Biochemist: The target is an excisionase family DNA-binding protein from Actinomycetes: MPTSEHSQNDLLSVSQAAALVGVSLDTIRRWDNDGRIQSVRTPTGHRRFRRGDVEALLQPSPAAPADTTAVSA

The starting antibody Fv is: VH: QVQLVQSGAEVKKPGSSVKVSCKASGGTFITSNTSWVRQAPGQGLEWMGGIRPILGKINYAQKFQGRVTITADESTSTAYMELSSLRSEDTAVYYCARKLWSIELDRTVPVWGQGTMVTVSS VL: QSVLTQPPSVSGAPGQRVTISCTGGNSITGPDSEFHWYQQLPGAAPKLLIYGPDSRQSGVPDRFSGSQSGTSASLAITGLQADDEADYYCQSHDIRLGAQFFGGGTQLTVL

This is the structural model for those sequences.
């Protein structure tokens, strides 16, 4: 599988996007409906999300204070 | 029917380690993400850390950094939390939690394991 | 201290309405945060009541309701009953840090 060059353009289902961010499906759908993230639709109307766009939601806010409550392993 | 089943209670000596397992069975879990929470007697709920396998990320609460190790085995639907250098204040009930997709409700709900009592005493 | 602030106690008479607040800072919680509420009866494990922020878990009576405004969430209990006497915890998260937070808990007394 080509994984490195195109992984940011991989299309994620709602459930995969939810798992990546660590929120519920309900929250991903709400964010799409509210314009916080943008889906594309399959021919059958199912939501798909670009992995790069989903990962961008995890970027620190420029105004956010330094994290003192959690660390990554 | 839908369950997170944790390993049984343990009695440990100070300075040792404990490893708690959490196996998911039944139903459709939306993610293999697993979160670990503990509650000491008479105390509140305290998040210890969690794993998000799709990101390849493990996050620990700062309080436990260096003492806690969280892993997952996706082939057995089992997550593990190991806490080392145990002290008496680590006596607590340890819980795992995951998110379940409820097909009936078309919504995501957190599901918790039954808890694992760990007692640290000399 | 807890990142999420709850009052340490609330009380009400049977049949009354009580609310329990849960407030985080802007850098920790916001409109994209999920708030959950748990009930813990004496000697029992925590039980999910409300998830994200206004959905009731199956089997929870509709006199329990949740709401969110900005960085704050609220649990309302109407028609208060003696069996509602318990500790209540809110939970939220920070998706950027992958961290979850619990409030310090609120002890509800039914007078």
């Amino acid at each position: 599988m080509p994984t490195s060059e195109h992984s940011q353009n991989d299309l994620l289902s709602v459930s995969q996007a939810a798992a990546l961010v660590g929120v519920s499906l309900d929250t991903i759908r709400r964010w799409d409906n509210d314009g916080r993230i943008q889906s594309v639709r399959t021919p059958t109307g199912h939501r798909r999300f670009r992995r790069g766009d989903v990962e961008a939601l995890l970027q620190p806010s420029p105004a956010a204070p330094a994290d003192t409550t959690a660390v990554s392993a | 029917q839908v369950q997170l089943v944790q390993s049984g209670a343990e009695v440990k000596k100070p300075g040792s380690s404990v490893k708690v397992s959490c196996k998911a069975s039944g139903g459709t879990f939306i993610t293999s993400n697993t979160s670990w929470v503990r509650q000491a007697p008479g105390q509140g709920l305290e998040w210890m850390g969690g794993i998000r396998p799709i990101l390849g990320k493990i996050n620990y609460a700062q309080k436990f950094q260096g003492r806690v190790t969280i892993t997952a085995d996706e082939s057995t639907s089992t997550a593990y939390m190991e806490l080392s250098s145990l002290r008496s204040e680590d006596t607590a009930v340890y819980y795992c939690a995951r998110k379940l997709w409820s097909i009936e409700l078309d919504r995501t709900v957190p599901v918790w394991g039954q808890g694992t009592m760990v007692t640290v005493s000399s | 201290q807890s990142v999420l602030t709850q009052p340490p106690s609330v009380s009400g008479a049977p049949g009354q309405r009580v609310t329990i607040s849960c407030t985080g800072g802007n850098s920790i919680t916001g409109p994209d945060s999920e708030f959950h509420w748990y009930q813990q009866l004496p000697g029992a494990a925590p039980k999910l009541l409300i998830y994200g922020p206004d959905s009731r878990q199956s089997g929870v009576p509709d006199r329990f309701s949740g709401s969110q405004s900005g960085t704050s969430a609220s649990l309302a209990i109407t028609g208060l009953q003696a069996d509602d006497e318990a500790d209540y915890y809110c939970q939220s998260h920070d998706i950027r840090l992958g961290a979850q937070f619990f409030g310090g808990g609120t002890q509800l007394t039914v007078l």

Structural biologist: All structures and binding changes here are computed predictions, not measurements.

Biochemist: With each chain numbered sequentially, H: and L: marking the heavy and light chains and target residues unprefixed, what does serine in place of H:Asp106 do?

Structural biologist: It is predicted to be harmful. This CDR-H3 aspartate forms a salt bridge with Arg29. The variant has no reliable placement, perhaps because serine cannot supply the charge, so the starting sequence remains the working design.

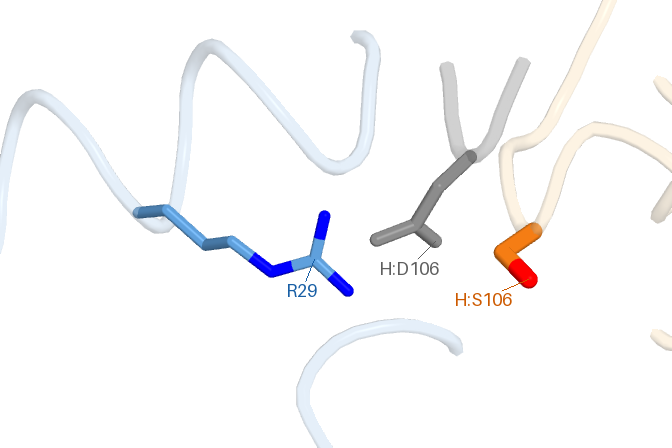
Serine (orange) in place of H:Asp106 (gray), with the target's Arg29 in blue. Each close-up shows one of several predicted models, with close polar atoms joined by dashes; only those that persist from model to model count as bonds in the text.

Biochemist: What about threonine in place of H:Arg52, phenylalanine in place of L:Ile95 and leucine in place of L:Ala99?

Structural biologist: That variant underperforms in silico. Originally, H:Arg52 in CDR-H2 hydrogen-bonds to the Val21 backbone, while in CDR-L3, L:Ile95 rests against Val21 and Leu58, and L:Ala99 grazes Thr69 and Ala70. Bulkier side chains may crowd CDR-L3, but the new geometry is uncertain and no single mutation can be blamed.

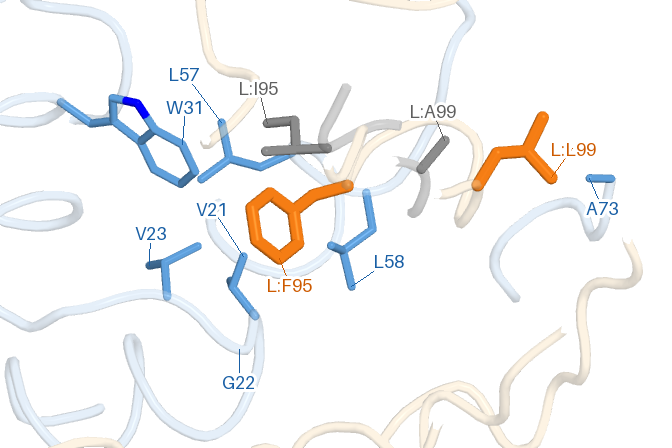
Phenylalanine in place of L:Ile95 and leucine in place of L:Ala99, with Val21, Trp31 and Leu58.

Biochemist: And threonine in place of H:Arg52, leucine in place of H:Ile54 and aspartate in place of H:Ile103?

Structural biologist: This set is superior by the score and becomes the working design. H:Thr52 trades the Val21 bond for packing against Leu20. Nearby, H:Leu54 loses Ala19 but retains Gln16, Leu20 and its backbone hydrogen bond to Arg51. In CDR-H3, where isoleucine had no lasting contact, H:Asp103 hydrogen-bonds to Ser13 and to Ser15's side chain and backbone. The binder shifts, bringing H:Trp101 against Ala18, Ala19 and Gly22. The gain belongs to the three mutations together.

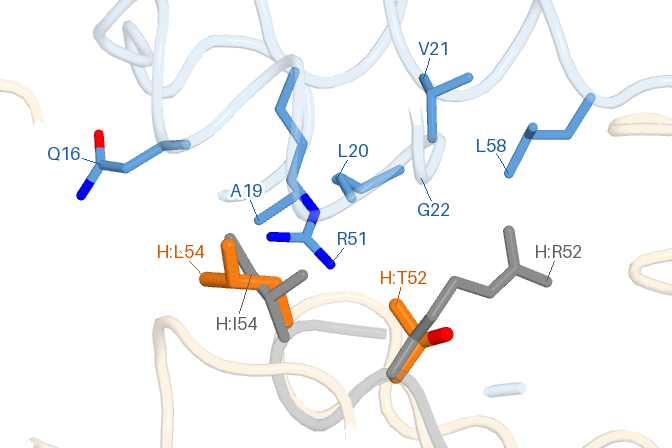
Leucine in place of H:Ile54 and threonine in place of H:Arg52, with Gln16, Leu20, Val21 and Arg51.

Biochemist: How about glutamine in place of H:Leu54, tyrosine in place of L:Glu34 and lysine in place of L:Ser55?

Structural biologist: They are predicted to be very harmful. L:Glu34 in CDR-L1 hydrogen-bonds to Ser24 and Thr27, and L:Ser55 in CDR-L2 to Asp26. The variant cannot be placed reliably; plausibly, it disturbs those bonds along with leucine's hydrophobic contact with Leu20.

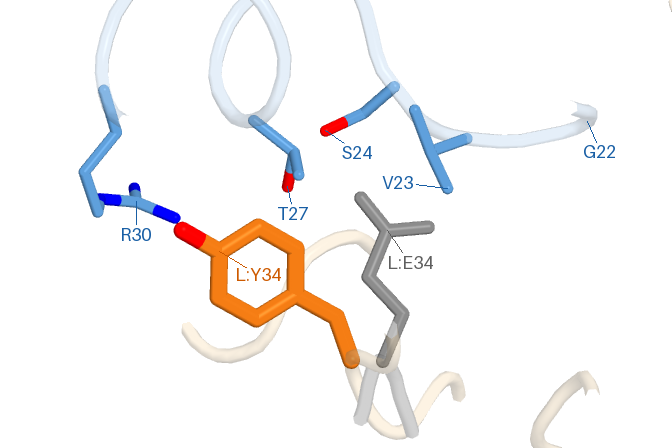
Tyrosine in place of L:Glu34, overlaid on the earlier pose, with Val23, Ser24 and Thr27.

Biochemist: What of valine in place of H:Leu55, arginine in place of H:Ser102 and proline in place of L:Gly52?

Structural biologist: The combination is inferior by the score, with an uncertain binding mode. H:Leu55 in CDR-H2 lies against Leu20, Glu55 and Leu58, while the other two only skim the target. Valine may fall short, arginine may crowd CDR-H3, or proline may strain CDR-L2.

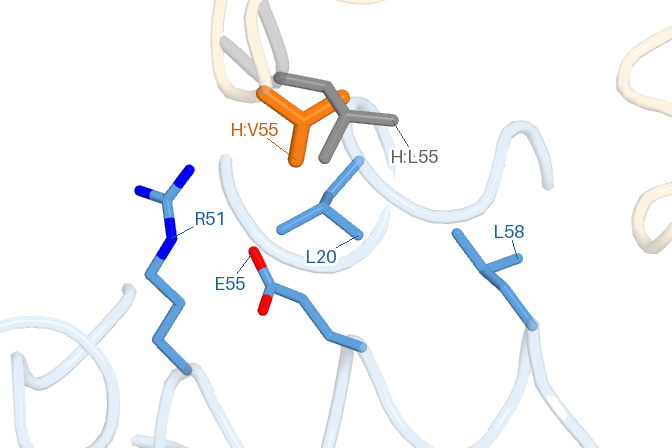
Valine in place of H:Leu55, with Leu20, Glu55 and Leu58.

Biochemist: And phenylalanine in place of H:Ser102?

Structural biologist: It underperforms in silico. Serine brushes Ser15 and Leu25, phenylalanine only Ser15. Meanwhile H:Trp101 loses Leu25 and H:Asp103 loses a hydrogen bond to Ser15, suggesting that bulk here unsettles both neighbours.

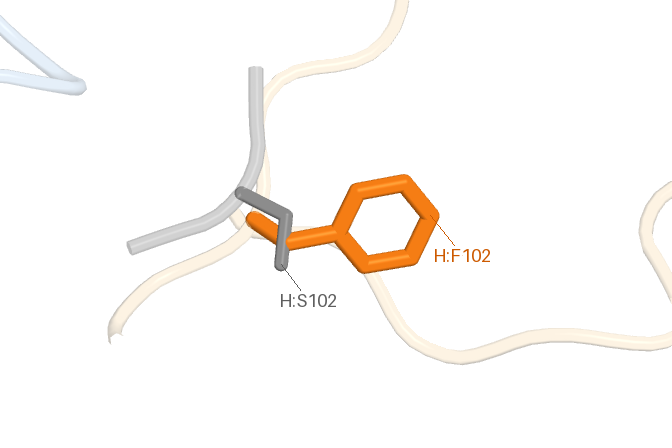
Phenylalanine in place of H:Ser102, with no target residue close enough to draw.

Biochemist: What happens with serine in place of H:Arg107?

Structural biologist: It is predicted to be harmless, but is not kept. This CDR-H3 arginine paired with Asp26 at the start, yet in the working design it merely grazes Leu25, as serine does.

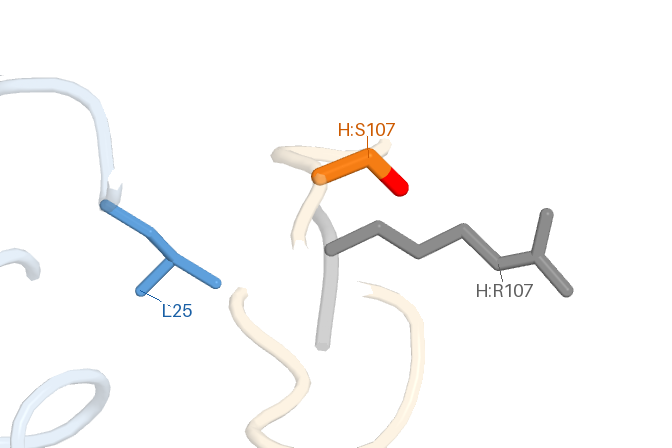
Serine in place of H:Arg107, with Leu25.

Biochemist: And phenylalanine in place of H:Trp101?

Structural biologist: That outperforms the working design in silico and is carried forward. The binder shifts, and the smaller ring keeps Ser15, Ala18, Ala19 and Leu25 while giving up Gly22 and a hydrogen bond to the Val23 backbone. It may sit better against the small side chains of this helix, though the contacts alone don't explain the gain.

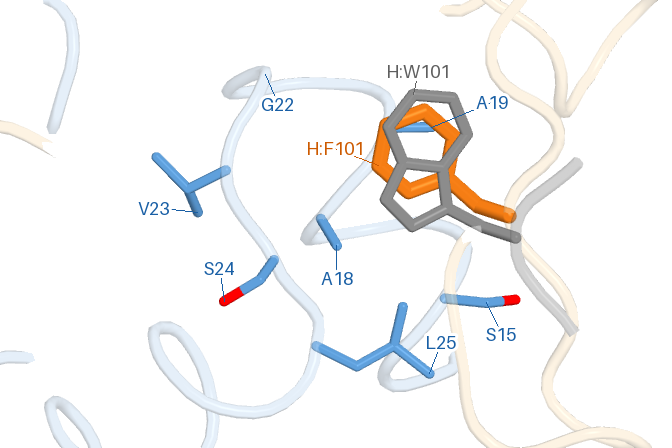
Phenylalanine in place of H:Trp101, with Ser15, Ala18, Ala19 and Leu25.

Biochemist: How does arginine in place of L:His93 fare?

Structural biologist: It is about level by the score, so histidine stays. This CDR-L3 position exchanges packing and a backbone bond at Gly22 for a bond to the Val21 backbone. The binder moves and L:Arg96 loses its packing against Gln59; the changes may roughly cancel.

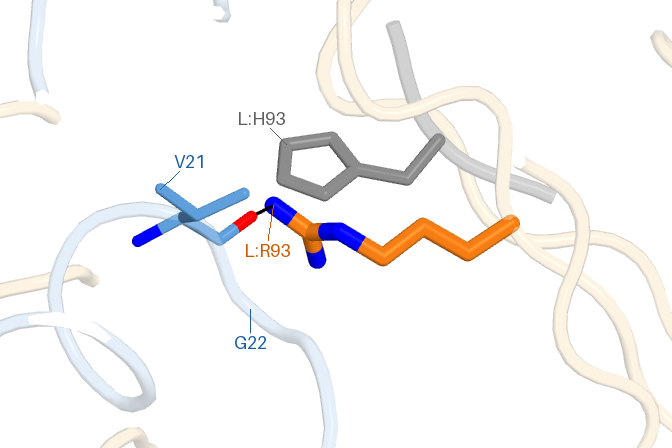
Arginine in place of L:His93, with Val21 and Gly22.

Biochemist: What about leucine in place of H:Phe101?

Structural biologist: It is far inferior by the score. The binder shifts, yet leucine still meets Ser15, Ala18, Ala19 and Leu25, so its partners don't explain the drop. A flat aromatic face may suit this surface better than a branched chain.

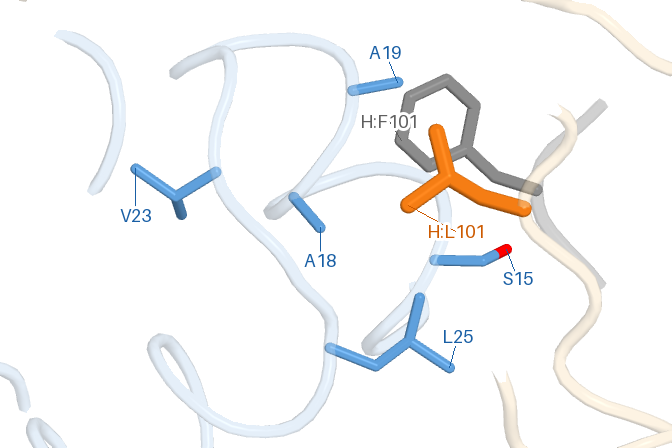
Leucine in place of H:Phe101, with Ser15, Ala18, Ala19 and Leu25.

Biochemist: And aspartate in place of L:Ile28?

Structural biologist: The mutation is predicted to be harmless and is left out. Neither side chain at this CDR-L1 position steadily engages the target.

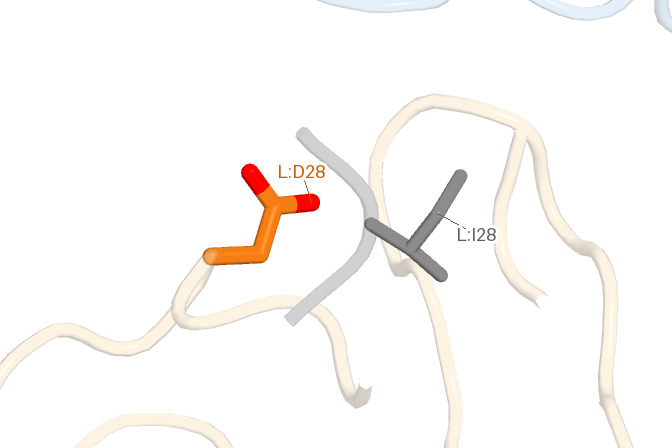
Aspartate in place of L:Ile28, with the old binder overlaid on the new pose and no target residue nearby.

Biochemist: What follows from glutamine in place of H:Asp103, threonine in place of L:Arg96 and tyrosine in place of L:Phe101?

Structural biologist: The variant underperforms severely in silico and has no dependable placement. Beforehand, H:Asp103 bonds to Ser13 and Ser15, L:Arg96 lies along Leu58, Gln59 and Pro60, and L:Phe101 makes no stable contact. Losing the aspartate is a plausible cause, but this variant doesn't isolate it.

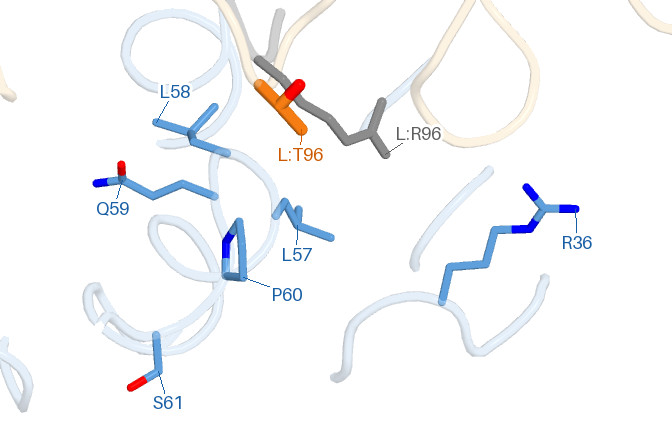
Threonine in place of L:Arg96, with Leu58, Gln59 and Pro60.

Biochemist: And leucine in place of L:Ile28, alanine in place of L:Ile95 and threonine in place of L:Arg96?

Structural biologist: Together they are predicted to be harmful. L:Leu28 stays disengaged, and L:Ala95 scarcely reaches Val21 and Leu58. L:Thr96 bonds to the Leu58 and Gln59 backbones but packs only against Pro60. As the binder shifts, L:Asp32 gains Trp31 and L:His93 moves its bond from Gly22 to Val21. Reduced hydrophobic packing may outweigh the new contacts.

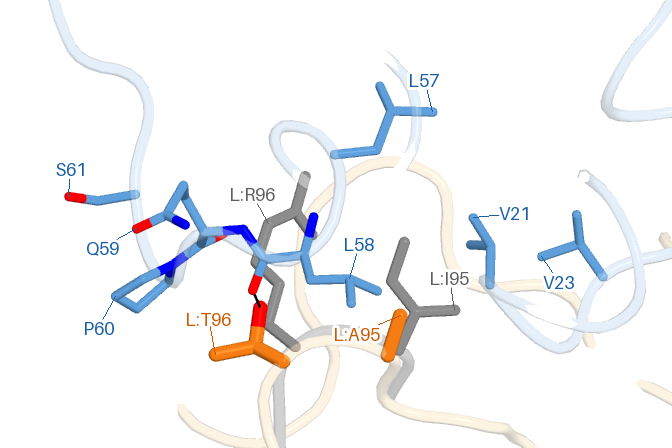
Threonine in place of L:Arg96 and alanine in place of L:Ile95, with Val21, Leu58, Gln59 and Pro60.

Biochemist: What does asparagine in place of H:Asp103 do?

Structural biologist: By the score, it is greatly inferior. Asparagine only brushes Ser13 and Ser15, losing aspartate's hydrogen bonds. The binder moves and H:Phe101 loses Ser15, although the H:Ser102 backbone gains a bond there. Since the two side chains are similar in size, the charged carboxylate, a stronger hydrogen-bond acceptor, probably matters.

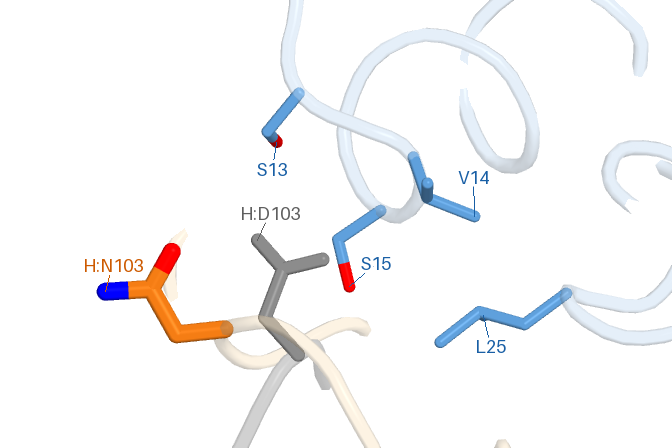
Asparagine in place of H:Asp103, with Ser13 and Ser15.

Biochemist: And methionine in place of L:Phe101?

Structural biologist: It makes little difference in silico, and phenylalanine stays. Neither residue at this CDR-L3 position holds a steady target contact.

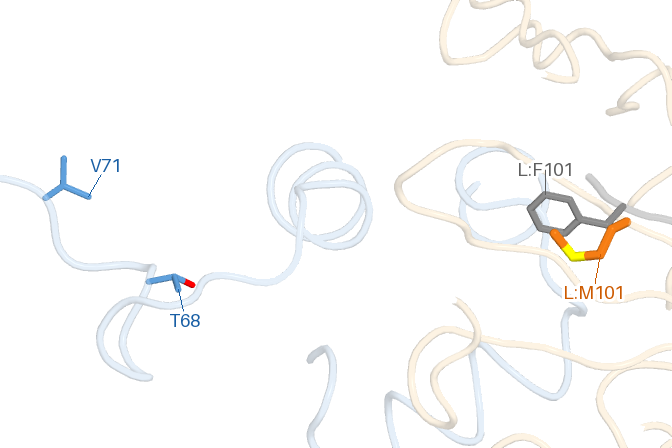
Methionine in place of L:Phe101, with Thr68 and Val71.

Biochemist: How about valine in place of H:Thr108?

Structural biologist: It is predicted to be helpful and joins the working design. A methyl replaces a hydroxyl in CDR-H3, but both residues only graze Leu25, and H:Phe101 loses its packing there. The contacts don't account for the improvement.

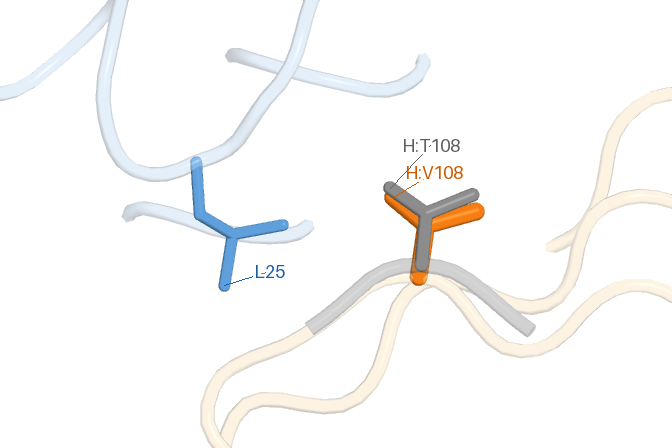
Valine in place of H:Thr108, with Leu25.

Biochemist: And alanine in place of H:Phe101, serine in place of L:Thr29 and valine in place of L:Asp32?

Structural biologist: That set is predicted to be very harmful, and its placement is unresolved. H:Phe101 covers Ser15, Ala18 and Ala19; in CDR-L1, L:Asp32 leans on Trp31 and L:Thr29 has no steady partner. Removing the ring is a likely cause, given the leucine result, though the other mutations may contribute.

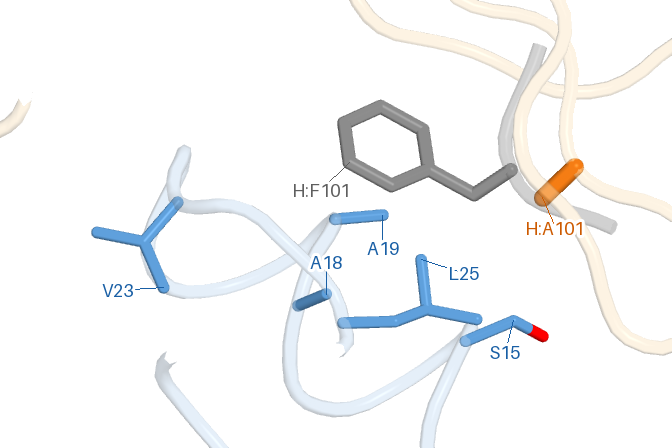
Alanine in place of H:Phe101, overlaid on the earlier pose, with Ser15, Ala18 and Ala19.

Biochemist: Which design is best overall?

Structural biologist: The one carrying H:Thr52, H:Leu54, H:Phe101, H:Asp103 and H:Val108, which far outperforms the start in silico and has a confidently predicted interface.

Its sequence is: VH: QVQLVQSGAEVKKPGSSVKVSCKASGGTFITSNTSWVRQAPGQGLEWMGGITPLLGKINYAQKFQGRVTITADESTSTAYMELSSLRSEDTAVYYCARKLFSDELDRVVPVWGQGTMVTVSS VL: QSVLTQPPSVSGAPGQRVTISCTGGNSITGPDSEFHWYQQLPGAAPKLLIYGPDSRQSGVPDRFSGSQSGTSASLAITGLQADDEADYYCQSHDIRLGAQFFGGGTQLTVL

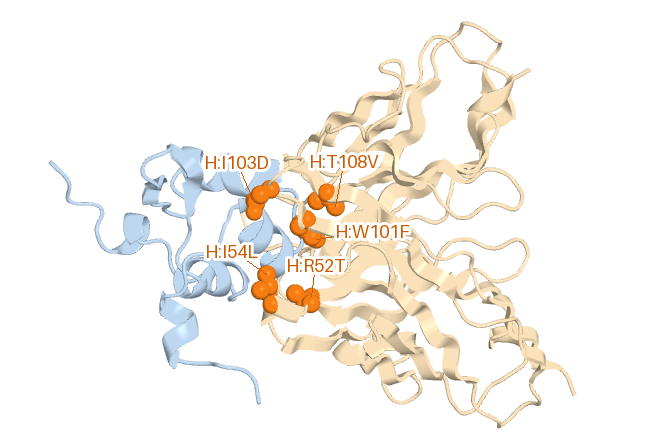
The final complex, with the target pale blue, the binder pale orange and side chains that differ from the start as orange spheres.

Biochemist: So what does this target want from a binder?

Structural biologist: The predictions favor an aromatic ring against Ser15, Ala18 and Ala19, best supplied by H:Phe101, and the H:Asp103 carboxylate at Ser13 and Ser15. They also favor a small H:Ser102, an acidic H:Asp106 facing Arg29 and, for unclear reasons, H:Val108.

Support is less direct for H:Thr52, H:Leu54 and H:Leu55 packing around Leu20, hydrophobic L:Ile95 on Val21, and hydrogen bonds from L:Glu34 to Ser24 and Thr27 and from L:Ser55 to Asp26, since these change only in combinations. H:Asn33, L:Asp32, L:Tyr51 and L:His93 complete the modelled interface. The predictions argue against neutralizing either contacting CDR-H3 aspartate, making H:Phe101 aliphatic or adding bulk at H:Ser102.